# A minibinder against a Patescibacteria HEPN domain protein

The binder covers a mostly helical surface on a HEPN domain-containing protein from the Patescibacteria group, where leucines and small residues are bordered by charged side chains, chiefly lysines. All structures and outcomes below are computed predictions, and none has been checked by measurement.

Target sequence: MKNYENLNPTKEEITTLIESAEGRIKSAKVLLKEQQYRDAISRSYYAFLDAAKALLLTKGKTAKTHEGVLSLFGLEFGKSGEVPKELFRFYKRVKKDREEADYEFLRKFSKSETEEAIKMAEKFVSFIGKKIET

Starting binder: QVTDEDEEFVINYSFLMYLILSSEDEEEVEEDYREARERLAKATPKQIEMVRAKLAQFGPEYLEAYEELQ

Modelled complex:
Amino acid sequence: MKNYENLNPTKEEITTLIESAEGRIKSAKVLLKEQQYRDAISRSYYAFLDAAKALLLTKGKTAKTHEGVLSLFGLEFGKSGEVPKELFRFYKRVKKDREEADYEFLRKFSKSETEEAIKMAEKFVSFIGKKIET
Amino acid sequence: QVTDEDEEFVINYSFLMYLILSSEDEEEVEEDYREARERLAKATPKQIEMVRAKLAQFGPEYLEAYEELQ
């Protein structure tokens, strides 16, 4: 049982996750400027993950794995049309990019690929942040 | 008894079926089908029962697509 000082822990968690997602985008932009493309891709991916978790929490839902978060997010918000299919394509694509960045050390990421991942993360986090407010 | 692994299987597989039926990208559909077959080959009878029930809730086209993978 959580302590009584936190009378709305889910709302606090949601806010923290959105702020974390925004922070990861800021970090990715710094890494881009320093030509750390693999790290910037990874931070961009975690922005998607945190934002998706935040929106799922508004429905009282969680998942235990990264794949589970993507899958549950898609089933909960994609079938209903609450989140456009384009944003699911971005999420899935950047998740694959992050897996390559983490596990395929010979895979090279260009500046333009990295810029695109950050832009997609910005669009996703912005949309999710606005949806949570409504 | 339903485990966390059972629930994860159901949501991951159901999401693949959603992607297959909602996608217009033929290359993604082929990869999604391949992945779905691989997951189904490892599924327990309990997991299969659960996913069939879930797909039936989504609509007859989901169950029909599942049967085509058989």

At the start, the binder's first helix lays Ile11, Phe15 and Tyr18 along the target between Leu70 and Lys79, and its second helix forms salt bridges to target Glu67 and Lys92. Each step makes swaps in the parent, the best binder so far.

## 1. S22W + E35Y

S22W + E35Y sharply weakens predicted affinity for the target. In the parent, Ser22 ends helix 1 with a backbone hydrogen bond to target Lys85, and binder Glu35 sits near the like-charged target Glu67. Removing that repulsion might seem helpful, but the variant cannot be placed reliably, so neither bulky replacement can be singled out.

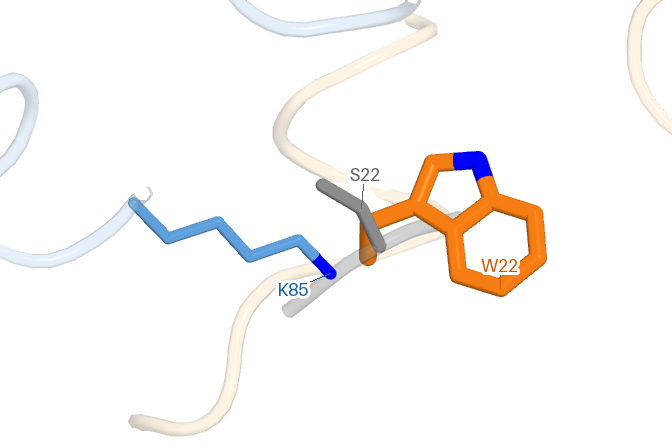
S22W beside target Lys85, with the old side chain gray, the new one orange and the target blue. Dashes in these pictures mark polar contacts in a single prediction; a bond that most other predictions lack is treated as absent in the text.

## 2. S22T + E24D + F58M

S22T + E24D + F58M yields a tighter predicted binder, which becomes the parent. In helix 3, flexible Met58 keeps phenylalanine's packing against target Leu75 and Lys79 and adds a backbone hydrogen bond to the lysine. Binder Thr22 retains the bond to target Lys85, while Asp24 in the binder's loop makes no lasting contact. Binder Ser23 and Tyr62 also gain target Arg89 and Lys79, respectively. No single swap can be credited.

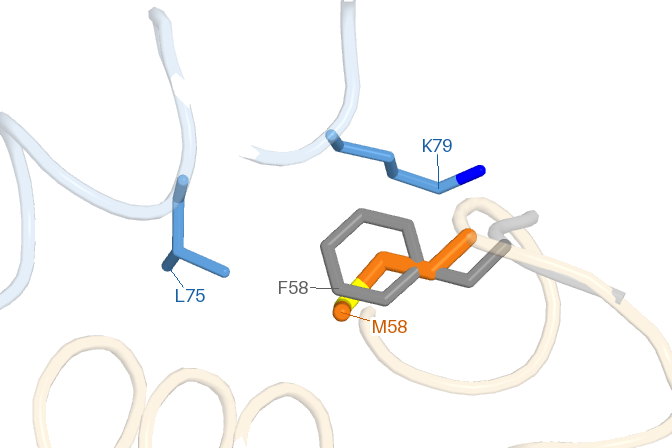
F58M with target Leu75 and Lys79.

## 3. E8D + E28D + Y62F

When E8D + E28D + Y62F enters the parent, modelled binding is greatly weakened. Binder Glu8 gives up hydrogen bonds to target Thr65 and the Lys64 backbone, and binder Glu28 loses its salt bridge to target Arg89. Aspartate keeps the charge but probably lacks the reach. In helix 4, Phe62 does not keep tyrosine's contact with target Lys79.

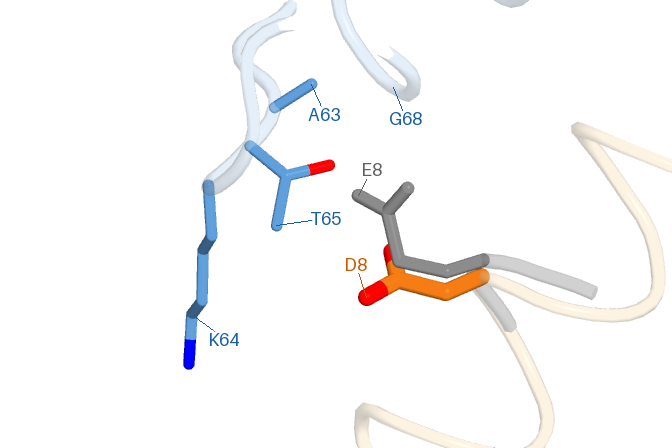
E8D with target Lys64 and Thr65.

## 4. F15I + T22S + Y62K

In silico, the F15I + T22S + Y62K variant's affinity declines steeply. The parent's Phe15 covers target Leu70, Ser71, Gly74 and Leu75. Isoleucine may fit this patch less well than a flat ring, and binder Lys62 could repel target Lys79, but there is no trustworthy complex to confirm either idea.

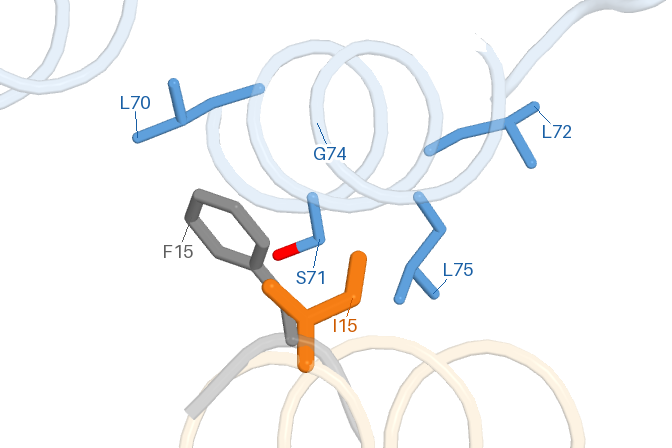
F15I, overlaid on the parent's pose, with target Leu70, Ser71, Gly74 and Leu75.

## 5. Y18D + T22Y + R39H

Y18D + T22Y + R39H greatly lowers predicted affinity. It removes the binder's Tyr18, which lies against target Gly78 and Lys79 and hydrogen bonds to the glycine's backbone, and its Arg39, the partner of target Glu67. It also adds bulk near target Lys85. The variant's placement is uncertain, leaving its new contacts unknown.

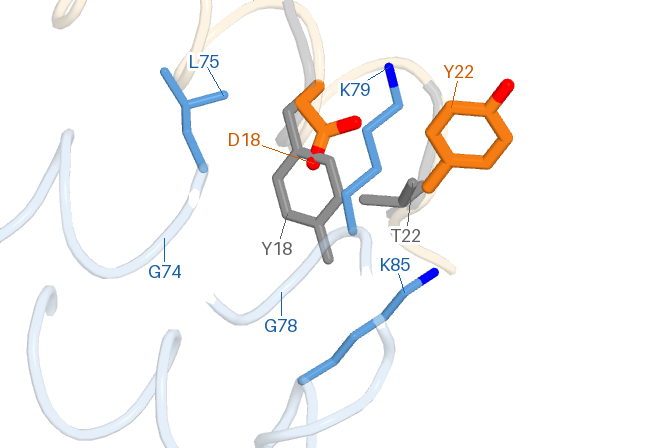
Y18D and T22Y with target Gly78, Lys79 and Lys85.

## 6. E31T + E35M + R39E

E31T + E35M + R39E, applied to helix 2, yields a much looser binder in the model. Of the three original residues, only Arg39 steadily engages the target, and none of the replacements does. Reversing its charge breaks the bridge to target Glu67, a plausible cause of the drop. Binder Asn12, Ser14 and Tyr18 also lose packing.

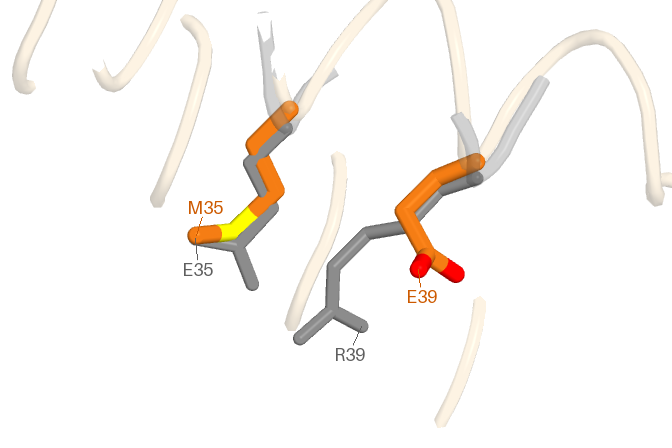
R39E and E35M, with the parent overlaid on the new pose and no target residue near enough to draw.

## 7. S23G + M58D

With S23G + M58D introduced, predicted binding is essentially unchanged, and the parent stays. Binder Gly23 lacks serine's hydrogen bond to target Arg89. Binder Asp58 trades methionine's contacts for a salt bridge to target Lys79, and binder Glu35 picks up target Lys92. The new charge pairs may offset the losses.

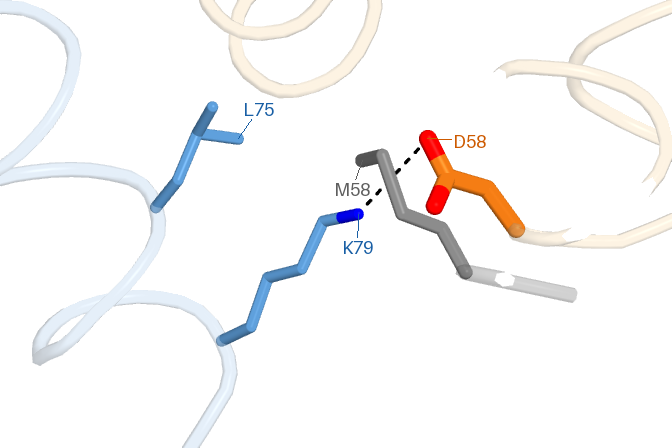
M58D with target Leu75 and Lys79.

## 8. E8V + R39Q

The E8V + R39Q variant's computed affinity falls far below the parent's. Valine's side chain cannot hydrogen bond to the target's Lys64–Thr65 loop, and neutral glutamine lets go of target Glu67. New contacts elsewhere, including a backbone bond from binder Val2 to target Thr62, apparently do not compensate.

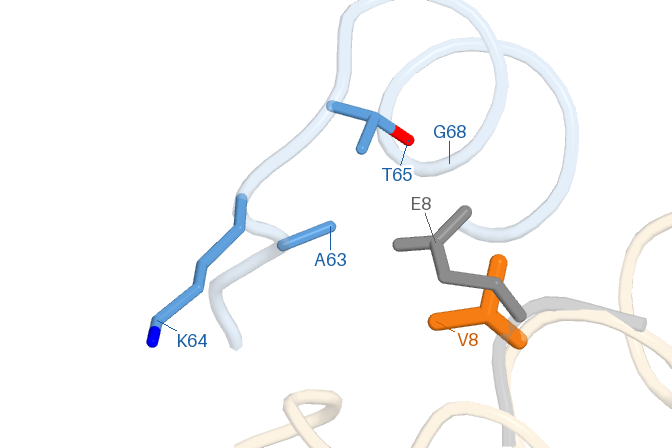
E8V with target Lys64 and Thr65.

## 9. I11M + E35K + R39N

I11M + E35K + R39N strongly reduces expected affinity. Binder Met11 keeps isoleucine's contacts with target Ser71 and Leu72 and also reaches Gly68. In helix 2, however, Asn39 loses the bridge to target Glu67, and Lys35 does not take it over. A nearby positive charge seems to be no substitute for a well-placed one.

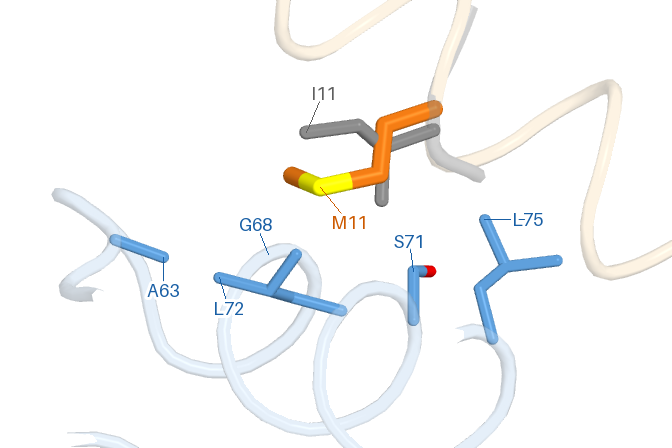
I11M with target Gly68, Ser71 and Leu72.

## 10. F15L + S23Y

F15L + S23Y gives a far looser predicted binder. Binder Leu15 stays on the central patch but exchanges target Leu70 for Phe88, while binder Tyr23 loses serine's bond to target Arg89. Binder Tyr18, Glu28 and Met58 shed contacts too, suggesting that the pair disturbs how the whole face sits.

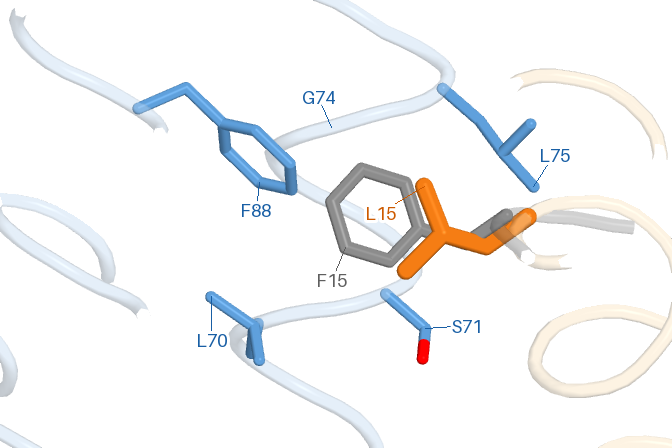
F15L with target Leu70, Leu75 and Phe88.

## 11. I11F + D32S + M58A

When the parent takes I11F + D32S + M58A, modelled binding is much weaker, and no dependable pose emerges. Phenylalanine may crowd target Ser71 and Leu72, where isoleucine fits. Serine cannot keep aspartate's salt bridge to target Lys92, and alanine offers target Leu75 and Lys79 little surface.

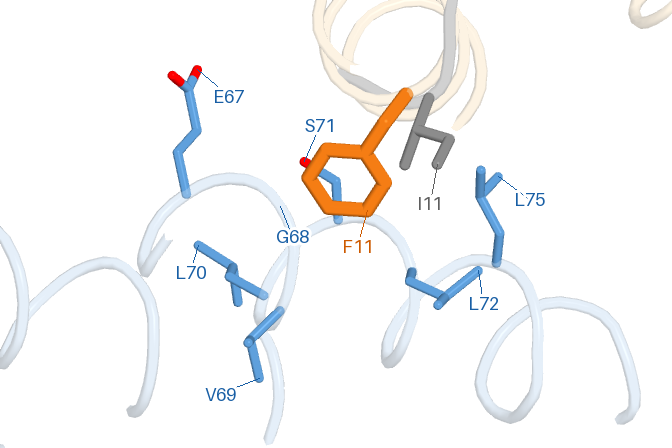
I11F, overlaid on the parent's pose, with target Ser71, Leu72 and Leu75.

## 12. I11V + T22R + E28K

In silico, affinity of the I11V + T22R + E28K variant drops heavily. Valine trims a central packing residue, and the other swaps put positive charges where the parent meets target Lys85 and Arg89. Repulsion is a reasonable guess, although the model finds no convincing arrangement to inspect.

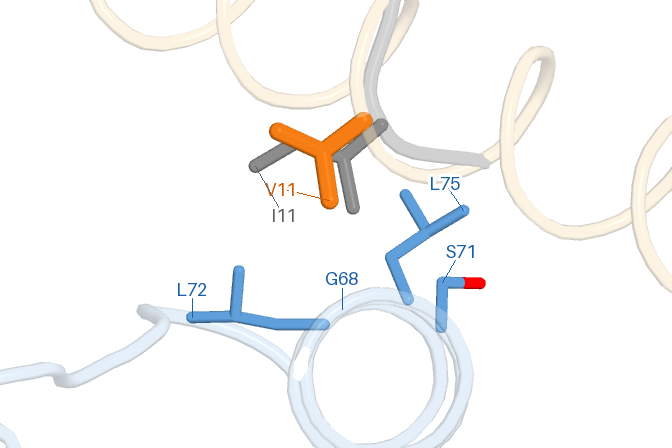
I11V, overlaid on the parent's pose, with target Ser71 and Leu72.

## 13. S14N + L19G + E28D

S14N + L19G + E28D severely weakens predicted affinity. Binder Asn14 only grazes target Leu75, where serine packs. Glycine removes leucine's contact with target Lys92 and may destabilize helix 1. Binder Asp28 again misses target Arg89, and binder Ser23 and Asp32 also release this basic edge.

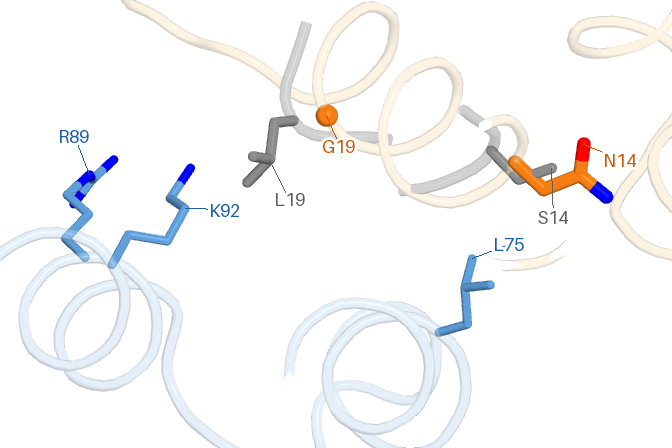
L19G and S14N with target Leu75, Arg89 and Lys92.

## 14. N12H + F15D + R39A

N12H + F15D + R39A is expected to make a much looser binder. The parent's Asn12 hydrogen bonds to target Ser71 and, like its Arg39, contacts target Glu67. Both are replaced, and a charge takes the place of the central ring. Burying aspartate among leucines is probably costly, but the bound geometry is unresolved.

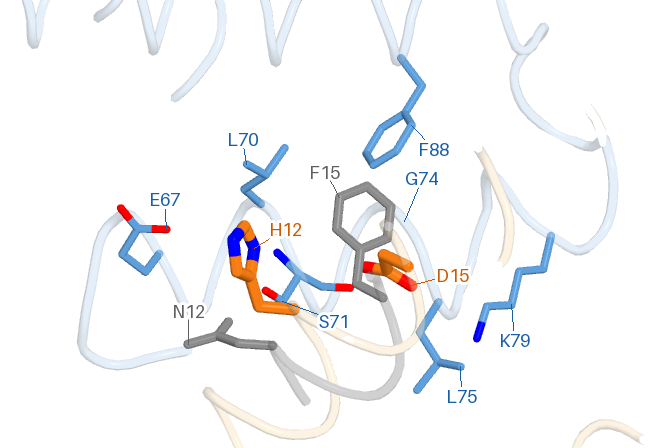
F15D and N12H with target Glu67, Leu70, Ser71 and Leu75.

## 15. E8R + L16V + E28F

Once E8R + L16V + E28F is introduced, computed binding is greatly weakened. The parent's Leu16 has no steady target partner, whereas its two glutamates hold the target's Lys64–Thr65 loop and Arg89. Losing these acids is the likelier cause, though the variant has no reliable pose.

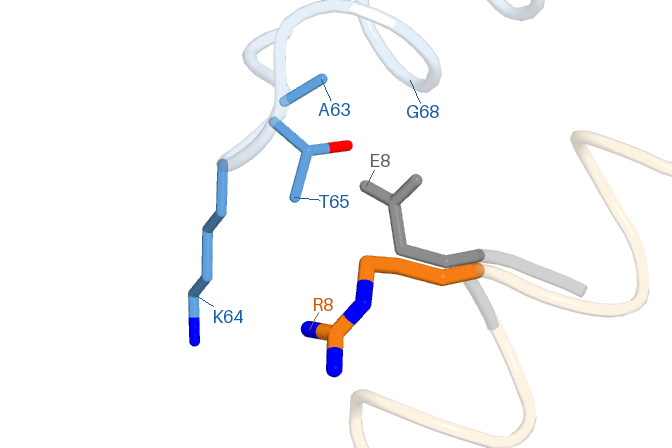
E8R with target Lys64 and Thr65.

## 16. E5D + M17V + Y66F

The E5D + M17V + Y66F variant's predicted affinity improves over the parent's, and it is carried forward. These positions, in binder helices 1 and 4, make no steady target contact before or after. The contacts do not explain the gain.

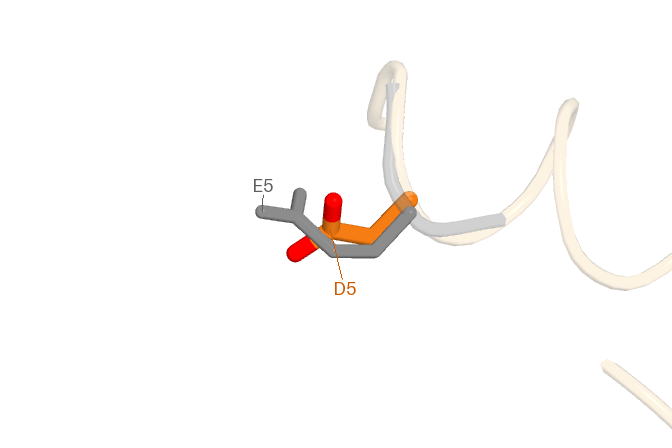
E5D, with no target residue near enough to draw.

## 17. E8D + T22D

E8D + T22D weakens modelled affinity. Binder Asp22 forms a salt bridge to target Lys85 in place of a backbone bond, but binder Asp8 merely brushes target Lys64 and Thr65, and binder Phe15 slips off target Leu70. As in step 3, the shorter acid seems unable to reach the loop properly.

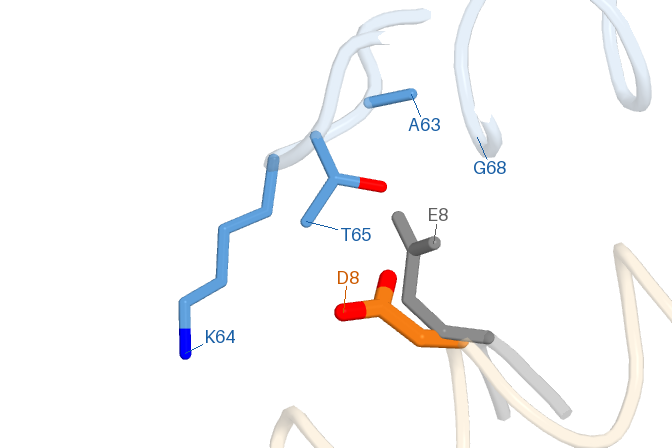
E8D with target Ala63, Lys64 and Thr65.

## 18. E8Q + D32Q

E8Q + D32Q, applied to the parent, yields a far looser predicted binder. Binder Gln8 keeps the hydrogen bond to target Thr65 but loses the one to the Lys64 backbone, and binder Gln32 drops the bridge to target Lys92. An amide appears to be a poor stand-in for the acid at one or both sites.

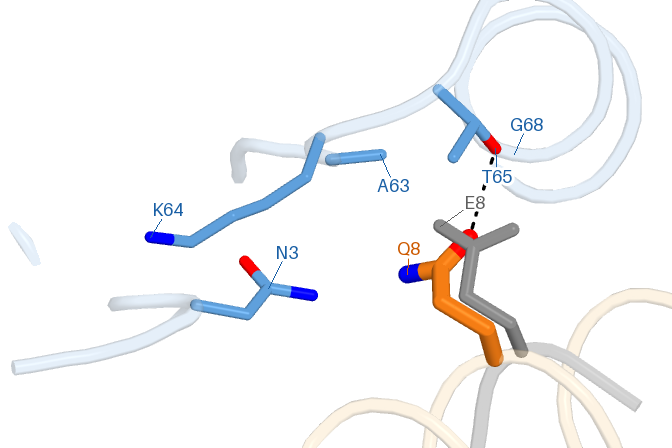
E8Q with target Lys64 and Thr65.

## 19. S14A + Y33K

When S14A + Y33K is introduced, predicted binding improves, and both swaps are kept. Binder position 14 only skims target Leu75 before and after, and position 33 in helix 2 has no steady contact. Elsewhere, binder Asp5 replaces Asp4 in bridging to target Lys64, against which binder Glu8 now packs. Target Leu75 gains binder Ile11 and loses Met58. Helix-favoring alanine may help seat helix 1, but its effect is not isolated.

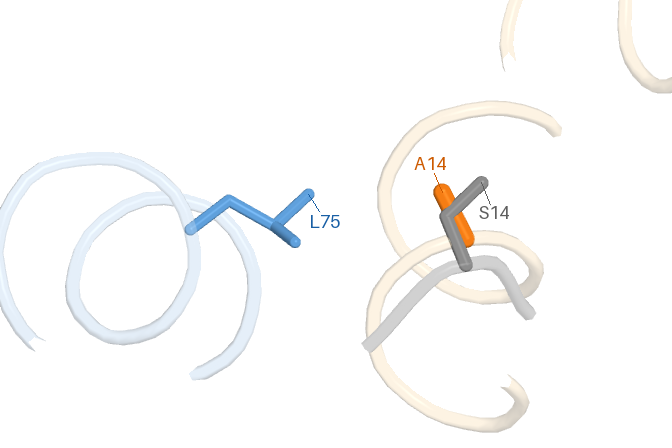
S14A with target Leu75.

## The final design

The step 19 design is the best overall and is predicted to bind far better than the start. It carries E5D + S14A + M17V + S22T + E24D + Y33K + F58M + Y66F.

Final binder: QVTDDDEEFVINYAFLVYLILTSDDEEEVEEDKREARERLAKATPKQIEMVRAKLAQMGPEYLEAFEELQ

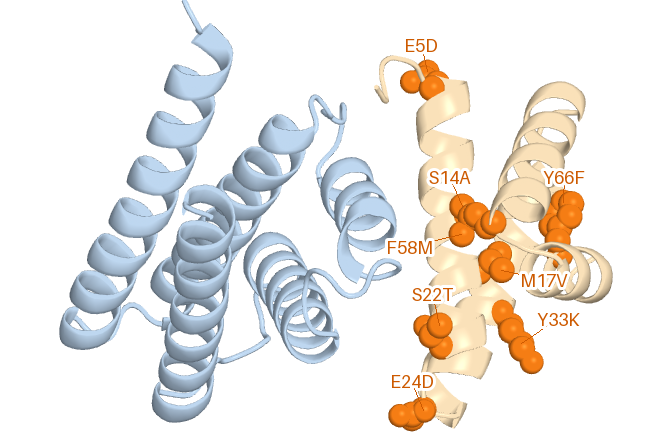
The final complex, with the target pale blue, the binder pale orange and side chains that differ from the start as orange spheres.

## What this target wants

The predictions favor a helix that presents Ile11, Phe15 and Tyr18 to the target's Leu70–Lys79 stretch: a medium aliphatic side chain, a flat aromatic ring, and a ring that can hydrogen bond. Alongside them, the binder's polar Asn12 bonds to target Ser71 and its hydrophobic Leu19 rests on target Lys92. Binder Met58 and Tyr62 pack against target Lys79, although an acid at 58 appears tolerated.

At the rim, the predictions favor charges with enough reach: binder Glu8 for the target's Lys64–Thr65 loop, supported by binder Asp5, and binder Arg39 for target Glu67. Every variant that replaces binder Glu8, Ile11, Phe15 or Arg39 fares worse, though always with other swaps present. With that caveat, the predictions argue against shortening or neutralizing these charged anchors, removing the central rings, putting glycine within helix 1, or placing bulky or positive side chains opposite target Lys85 and Arg89.